Antibody variants against a NIPSNAP family protein from Pseudomonadota

Target sequence: MIYELRTYRAVPGRLPDVTARLRERILPIWARLGIRQSGFWTTLIGESDAHLIFMLAWDSLAEREVKWQAFLDDPEWHQVRIDTESNGPIIANITNELLVPTDFSALK

Starting antibody Fv: VH: QITLKESGPTLVKPTQTLTLTCTVSGFSLTDYDVHWIRQPPGKALEWLGVIYNSGLKYYNAAFMSRLTITKDNSKNQVVLTMNNMDPVDTATYYCARFQDRTAFFGYWGQGTLVTVSS VL: DIQMTQSPSSLSASVGDRVTITCKASQDIIYFLAWYQQKPGKAPKLLIYDADDRETGVPDRFSGSGYGTDFTFTISSLQPEDIATYFCQQALSTTWTFGQGTKLEIK

In silico complex, binder last:
């Protein structure tokens, strides 16, 4: 398995909007596209309280290429972005890492 | 019990279209992807392509111009169509599924030998 | 595509012998490698995945090791039922590729 760690840094005061969009609008789209998530986290103690951190799981880079592009091009996702960002963007910065579990990882 | 079974013609003439059906049992096509893999006699396995649980597809570039994979979730069937068959396409054709949480084929059909001869 | 070079192409050994087969990848595949057993007229059977993880129901005499480009499959004590062809497979690339196999025979 290949994992993708994604960090959404919310615009100040907009983290609830980021989490609501993901829960209510984005997760149903990912389910339809077969995009698997392994978890979502916010920071309890750390660098920032405005981050949403989540992990996607891919069987291969080919699966990611096809399914993630289908999400980026999805008309429902485009409409969701328009609806939820009508008063400006809610995410300031996105970073990602494609990760390989170590041989001693409990999650492989 | 998870099973996959290939069915279709065993003899095809050059230039004809091959159609093979993989019938699955013990899992849902809405939950799992199905791959097609072939093995020419005495040669290495060749991965052909996949149809994902969502219905999205990905094909090996070497075959993509003549390969189509479709499915019917309610019939538990995955269909391989390969156009313009040639004698070099003579092989045993398998459908397969990954072992859970891996990118490795833990479940295989028995395979069907397709001979392409003039 | 990532090329998998498997050696030897054939091997003859006695019951009880330790058997070793190698695969070399044309580029770093980390640990995304599997080993399959294929008996004549049968589909491949997955034995080892992620380089060193044994599939459920596979006997302890089968093992794998390696990281990066060089991988080894071992049968610690060859049994008569182990007559088969053995293949490696990489799963890092967007196109899965297989070794051409090692035919294992009993003396």
């Amino acid at each position: 398995m290949i994992y993708e760690l994604r960090t959404y840094r919310a615009v100040p005061g907009r983290l609830p909007d980021v989490t609501a969009r993901l829960r209510e609008r984005i997760l149903p789209i990912w389910a339809r596209l077969g995009i698997r998530q392994s978890g979502f986290w916010t920071t309890l103690i750390g660098e920032s309280d405005a981050h949403l951190i989540f992990m996607l799981a891919w069987d291969s880079l080919a699966e990611r290429e096809v399914k993630w592009q289908a999400f980026l091009d999805d008309p429902e996702w485009h409409q969701v972005r328009i609806d939820t960002e009508s008063n400006g963007p809610i995410i300031a910065n996105i970073t990602n890492e494609l990760l390989v579990p170590t041989d001693f990882s409990a999650l492989k | 019990q998870i099973t996959l079974k290939e069915s279709g013609p065993t003899l095809v003439k050059p230039t004809q279209t091959l159609t093979l059906t993989c019938t699955v049992s013990g899992f849902s096509l809405t939950d799992y992807d199905v791959h097609w893999i072939r093995q020419p006699p005495g040669k290495a396995l060749e991965w052909l392509g996949v149809i994902y649980n969502s219905g999205l597809k990905y094909y090996n570039a070497a075959f993509m111009s003549r390969l189509t994979i479709t499915k019917d979730n309610s019939k538990n069937q995955v269909v391989l169509t390969m156009n313009n068959m040639d004698p070099v396409d003579t092989a045993t054709y398998y459908c397969a599924r990954f072992q859970d949480r891996t990118a490795f084929f833990g479940y295989w059909g028995q395979g069907t030998l397709v001979t392409v001869s003039s | 595509d990532i090329q998998m070079t498997q050696s030897p192409s054939s091997l003859s050994a006695s019951v009880g012998d330790r058997v070793t087969i190698t695969c070399k990848a044309s580029q770093d595949i980390i640990y995304f490698l599997a080993w399959y057993q294929q008996k004549p007229g049968k589909a491949p059977k997955l034995l080892i995945y992620d380089a060193d993880d044994r599939e459920t129901g596979v006997p302890d005499r089968f093992s794998g090791s390696g990281y990066g480009t060089d991988f080894t499959f071992t049968i610690s004590s060859l049994q008569p039922e182990d007559i088969a062809t053995y293949f490696c497979q990489q799963a890092l690339s967007t196109t899965w590729t297989f070794g051409q196999g090692t035919k294992l025979e009993i003396k």

The site on this NIPSNAP family protein centres on a helical stretch from L61 to A70 and the preceding loop residues D59 and S60. It also takes in L33, the N-terminus, and V100, P101 and K108 toward the C-terminus. Antibody residues carry the prefix VH or VL, and each chain is numbered sequentially, not by an antibody scheme. All structures and changes in binding described here come from computation, not experiment.

In the starting design, CDR-H2 lies against the helix, and CDR-L3 covers its beginning at target S60 to A62. VH F98 rests on target D59, while VH D33 sits near the like charges of target D59 and E63. CDR-L1 meets target I2, V100 and P101, and VL D53 forms a salt bridge with target K108.

Design 1 combines VH T102R in CDR-H3 with VL T94M in CDR-L3. The VH threonine only grazes target D59, whereas the VL threonine packs against target L61 and A62. The pair is predicted to be deleterious relative to the starting design. No reliable binding pose emerges, so new contacts cannot be assigned. Either longer side chain may crowd the beginning of the helix.

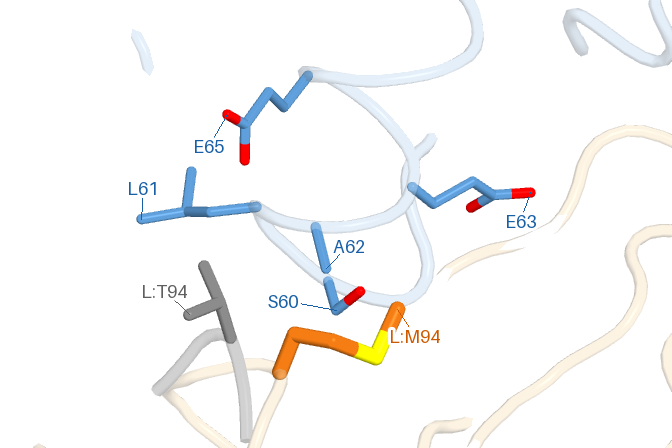
VL T94M is laid onto the earlier design's pose near target L61 and A62, with the old side chain gray, the new one orange and target residues blue. Each close-up shows one of several predicted models, with close polar atoms joined by dashes; the discussion ignores those that don't recur across predictions.

Design 2 makes VH R101M and VL Y31K. The CDR-H3 arginine lightly brushes target M1, L107 and K108, and the CDR-L1 tyrosine lies on target V100 and P101, hydrogen bonding to the P101 backbone. These mutations are predicted to be deleterious against the start. The complex is not placed with confidence. Losing the tyrosine's packing and hydrogen bond is a plausible cause, though the arginine's part is not separated.

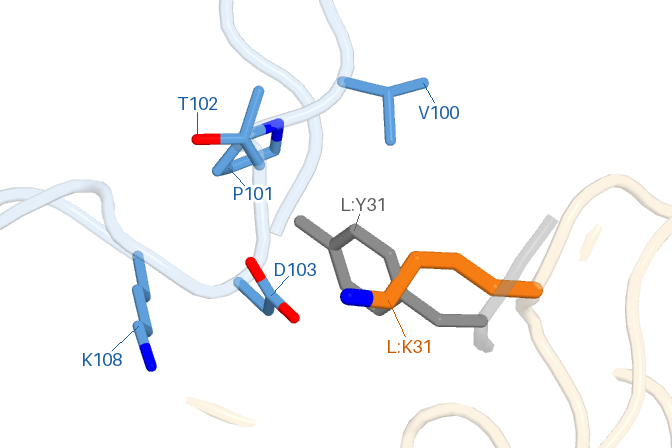
VL Y31K is shown with target V100, P101 and K108.

Design 3 pairs VH Y52F in CDR-H2 with VH A103S in CDR-H3. The tyrosine lies across target E63, V66 and K67 and hydrogen bonds to the E63 backbone, while the alanine hardly reaches target D59. Compared with the start, the combination is predicted to be strongly deleterious. Its pose is uncertain, and this design alone cannot show whether the cost comes from removing one hydroxyl or adding the other.

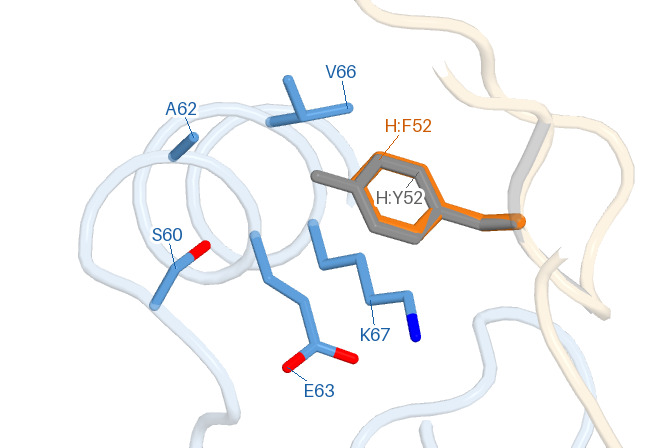
VH Y52F is overlaid on the earlier pose beside target E63, V66 and K67.

Design 4 replaces two tyrosines through VH Y52M and VL Y31N. The first contacts the target helix and the second target V100 and P101, each with a backbone hydrogen bond. The double replacement is predicted to be strongly deleterious. No dependable pose results, perhaps because two separate patches lose an aromatic ring at once.

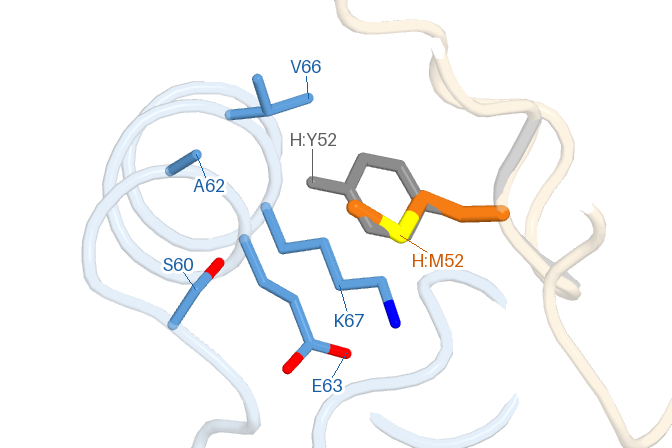
VH Y52M is placed on the earlier pose among target E63, V66 and K67.

Design 5 carries only VH Y52N, exchanging the ring over target E63, V66 and K67 for a short amide. The mutation is predicted to be strongly deleterious relative to the start. Although the new contacts are unresolved, the effect belongs to this position. Asparagine can form hydrogen bonds but is probably too small and polar to cover the same surface.

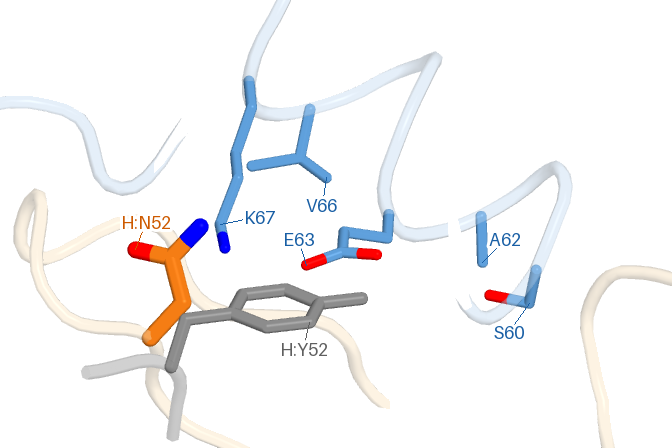
VH Y52N is superimposed on the earlier pose with target E63, V66 and K67.

Design 6 makes VH Y52K, putting a positive charge where the tyrosine meets target E63 and its helical neighbours. This too is predicted to be strongly deleterious, and the starting design remains the best design so far. The model settles on no trustworthy pose. Any attraction to target E63 apparently fails to replace the ring's packing, and target K67 may repel the lysine.

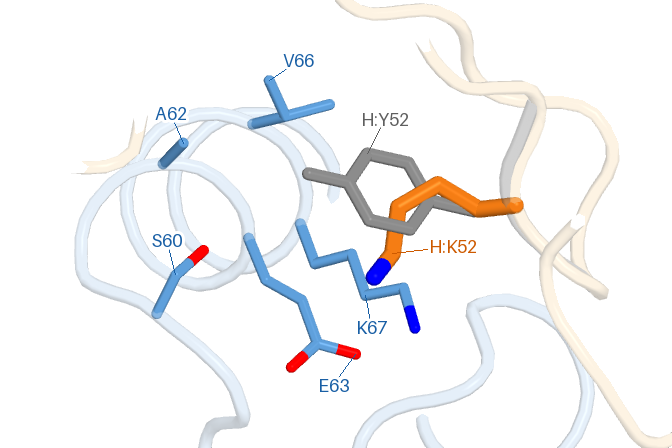
VH Y52K is set onto the earlier pose next to target E63, V66 and K67.

Design 7 removes two charges with VH K57L in CDR-H2 and VL D50A in CDR-L2. The original residues make only marginal contact, with target V66 and K108 respectively. The pair is predicted to be deleterious and is not kept. There is no confident model of the complex, and such faint contacts do not explain the result.

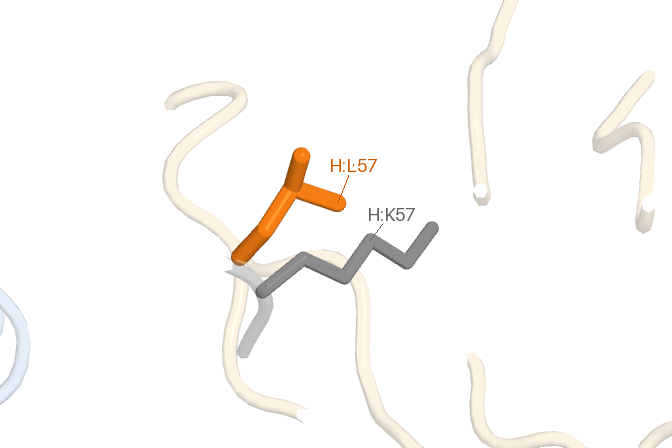
VH K57L is shown with no target residue close enough to be drawn.

Design 8 joins VH L56Q to VH R101E. The CDR-H2 leucine sits against target V66, K67 and A70, and the arginine skims both target termini. Together the mutations are predicted to be deleterious against the start. With the pose unresolved, two explanations remain plausible: glutamine may suit the largely nonpolar patch less well, or the charge reversal may disturb CDR-H3.

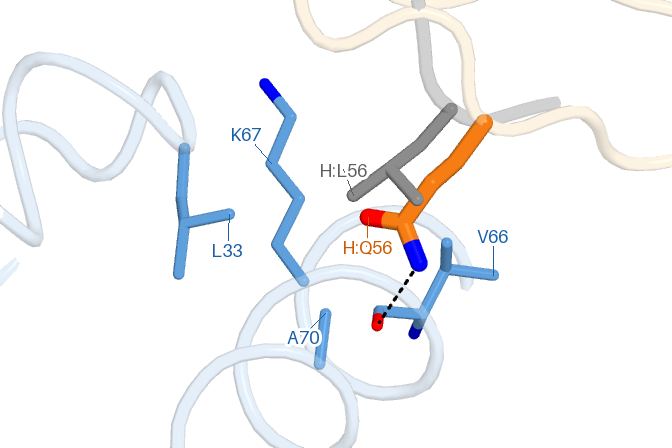
VH L56Q appears with target L33, V66, K67 and A70.

Design 9 combines VH Y52F with VH R101G, changing the tyrosine bonded to the target E63 backbone and the arginine loosely touching the termini. The pair is predicted to be beneficial and becomes the best design so far. Phenylalanine keeps the packing on target E63, V66 and K67 without the hydrogen bond, and glycine just reaches target M1. Elsewhere, VH Y58 gains contact with target E65 and VL W96 with target A62. VL Y31 stops packing against target P101, and the VL D53 salt bridge is lost. These shifts suggest a small resettling toward the helix, with the ring at VH 52 mattering more than its hydroxyl.

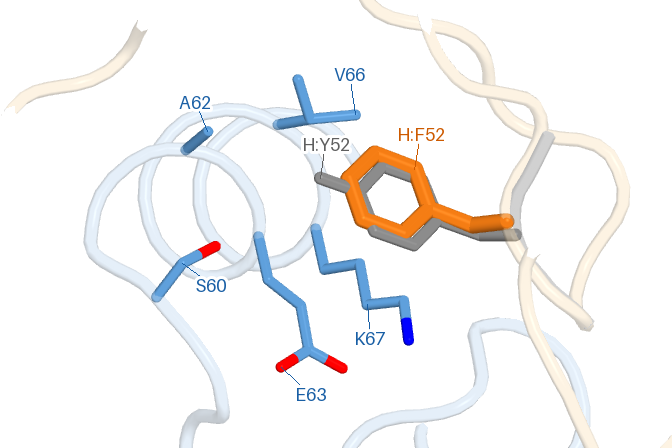
VH Y52F is shown against target E63, V66 and K67.

Design 10 adds VL Y31W and VL F32N to design 9. There the tyrosine hydrogen bonds to the target P101 backbone, and the phenylalanine covers target I2 and V100. The change is predicted to be strongly deleterious. No reliable pose is found. Asparagine may cover the hydrophobic patch poorly, and tryptophan may not reproduce the tyrosine's bond, but their effects cannot be told apart.

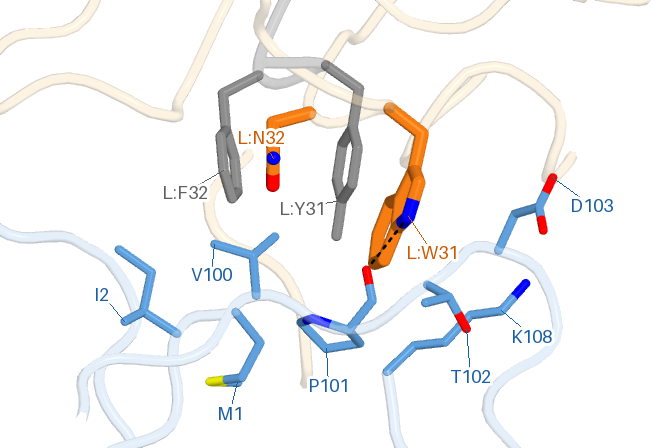
VL Y31W and VL F32N are shown with target I2, V100 and P101.

Design 11 applies VH F52G to design 9, removing the side chain that rests on target E63, V66 and K67. The mutation is predicted to be strongly deleterious and leaves the pose undetermined. Every nonaromatic residue tried here has fared badly, methionine alongside a second mutation, which suggests that this face of the helix needs a broad, flat ring.

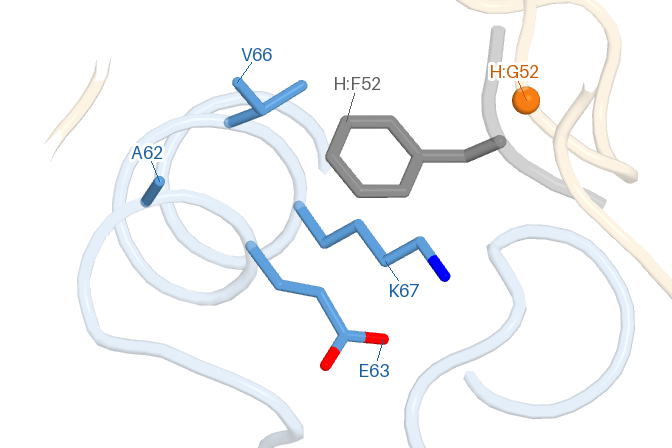
VH F52G is shown beside target A62, E63, V66 and K67.

Design 12 makes VH G101R in design 9, returning arginine to a position where glycine scarcely meets target M1. The reversion is predicted to be beneficial and is carried forward. The arginine now packs against target M1 and hydrogen bonds to target Y3 and the K108 backbone, although VH Y58 loses its contact with target E65. Its reach and hydrogen bond donors probably let it link the two termini. This design differs from the start only by VH Y52F, so that mutation is favorable alone, which points to VH A103S as the liability in design 3.

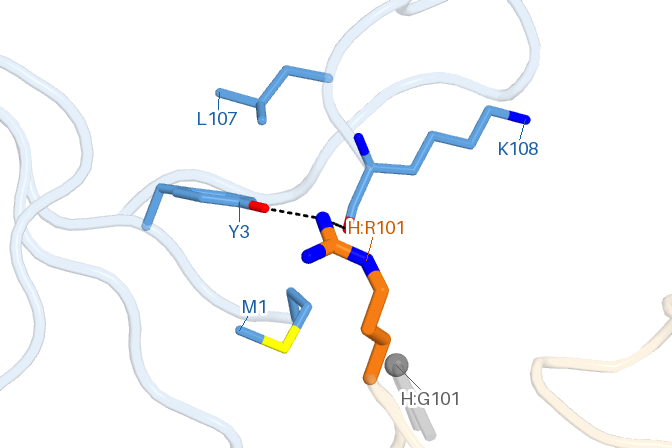
VH G101R is shown among target M1, Y3, L107 and K108.

Design 13 introduces VH Y58K and VH Q99L into design 12. The CDR-H2 tyrosine lies on target A62 and V66, while the CDR-H3 glutamine has no consistent target contact. The pair is predicted to be strongly beneficial and becomes the best design so far. Lysine retains both packing contacts and adds a salt bridge to target E65, its aliphatic stem and charged tip matching the mixed surface. That bridge is a plausible source of the gain. However, the leucine, also without steady contact, could contribute by shaping its loop.

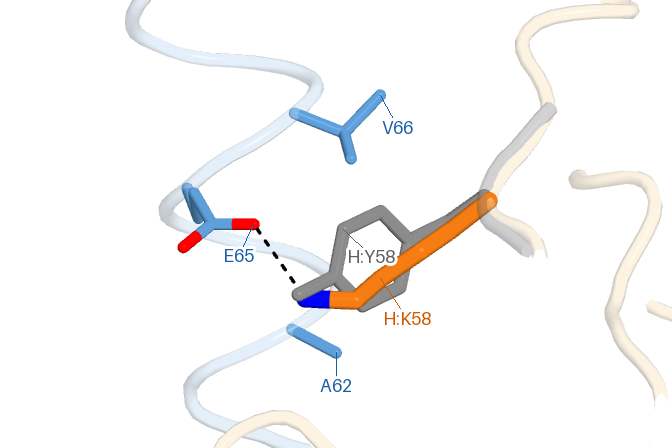
VH Y58K is shown with target A62, E65 and V66.

Design 14 makes VH L56I in design 13, where leucine spans target V66, K67 and A70. The swap is predicted to be deleterious. Isoleucine keeps target V66 and K67 but loses A70, probably because it branches closer to the backbone. Read with design 8, this suggests that both shape and nonpolar character matter here.

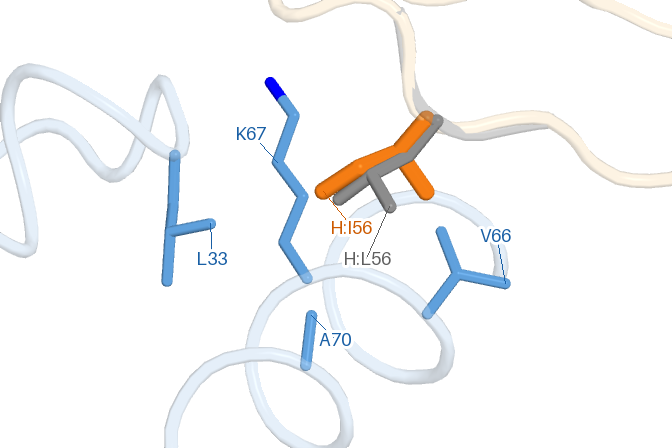
VH L56I is shown near target L33, V66, K67 and A70.

Design 15 adds VH N53R and VL S93T to design 13. The CDR-H2 asparagine hydrogen bonds to target K67, and the CDR-L3 serine grazes target L61 and A62. These mutations are predicted to be strongly deleterious. Threonine makes the same faint contacts as serine, whereas arginine loses the hydrogen bond and sits near the positive charges of target R36 and K67. Repulsion is the likelier explanation, though neither mutation is tested alone.

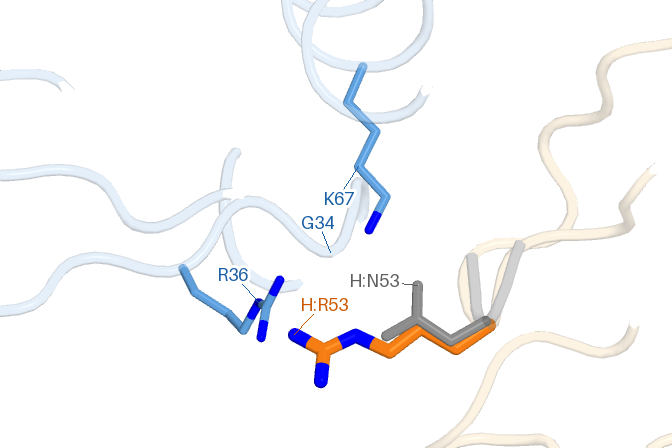
VH N53R is shown with target G34, R36 and K67.

Design 16 shortens two side chains of design 13 through VH R101G and VL T94A. The arginine engages target M1, Y3 and K108, and the threonine rests on target L61 and A62. The combination is predicted to be strongly deleterious. Glycine only brushes target M1 and D59, alanine barely reaches target A62, and VH F98 no longer packs against target D59. The loss of contact in both loops probably accounts for the result, consistent with the preference for arginine in design 12.

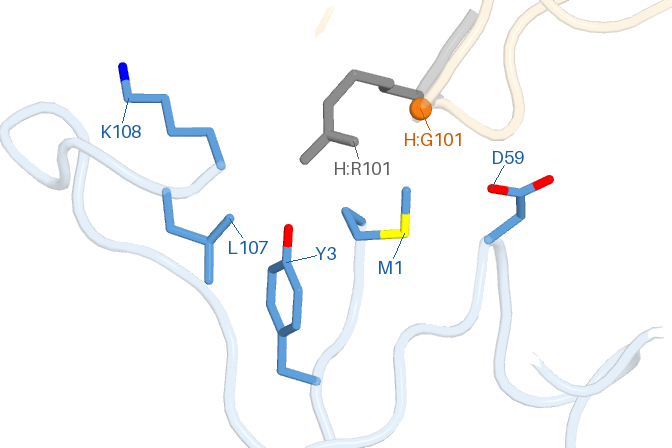
VH R101G is shown with target M1, Y3, D59 and K108.

Design 17 makes VH K58R and VH R101L in design 13. The lysine lies on target A62 and V66 and pairs with E65, while the arginine links the target termini. This pair is predicted to be strongly deleterious. VH R58 preserves the lysine's contacts, and VH L101 still packs against target M1 but cannot hydrogen bond to Y3 or K108. Those missing bonds are the most visible explanation, although a poorer fit of the bulkier VH R58 is not excluded.

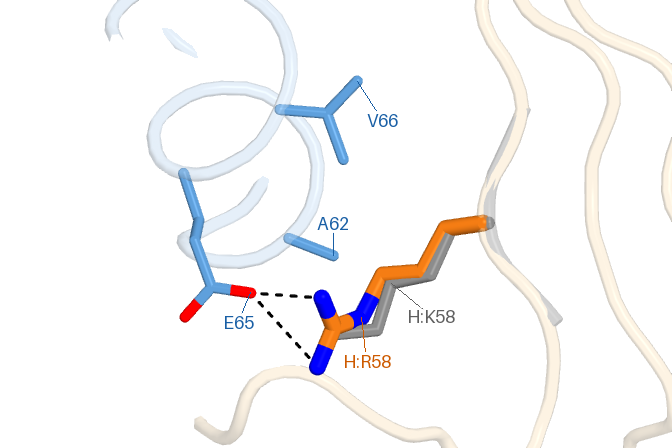
VH K58R is shown beside target A62, E65 and V66.

The best design overall is design 13, which carries VH Y52F, Y58K and Q99L with an unchanged VL. Together these mutations are predicted to be strongly beneficial relative to the start, and the interface is modelled with confidence.

Final sequence: VH: QITLKESGPTLVKPTQTLTLTCTVSGFSLTDYDVHWIRQPPGKALEWLGVIFNSGLKKYNAAFMSRLTITKDNSKNQVVLTMNNMDPVDTATYYCARFLDRTAFFGYWGQGTLVTVSS VL: DIQMTQSPSSLSASVGDRVTITCKASQDIIYFLAWYQQKPGKAPKLLIYDADDRETGVPDRFSGSGYGTDFTFTISSLQPEDIATYFCQQALSTTWTFGQGTKLEIK

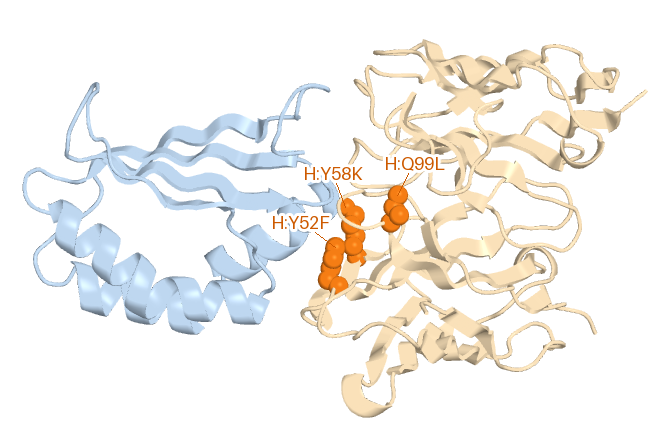
The whole final complex is shown with the target pale blue, the antibody pale orange and the side chains that differ from the start as orange spheres.

Against this target, the predictions favor a CDR-H2 that covers the helix closely. That means an aromatic ring at VH 52, preferably phenylalanine, over target E63, V66 and K67, and leucine at VH 56 reaching target A70. They also favor a neutral hydrogen bonding residue at VH 53 and lysine at VH 58 beside target E65, the latter tested only with VH L99. At the target termini they favor arginine at VH 101, which offers both packing and hydrogen bonds. Evidence from paired mutations supports keeping the aromatic VL Y31 and F32 around target V100, and VL T94 against target L61 and A62. The predictions argue against nonaromatic residues at VH 52, isoleucine at VH 56 and glycine at VH 101. Less directly, they disfavor positive charge near target R36 and K67, serine at VH 103, and replacements of VH R101 that give up its hydrogen bonds.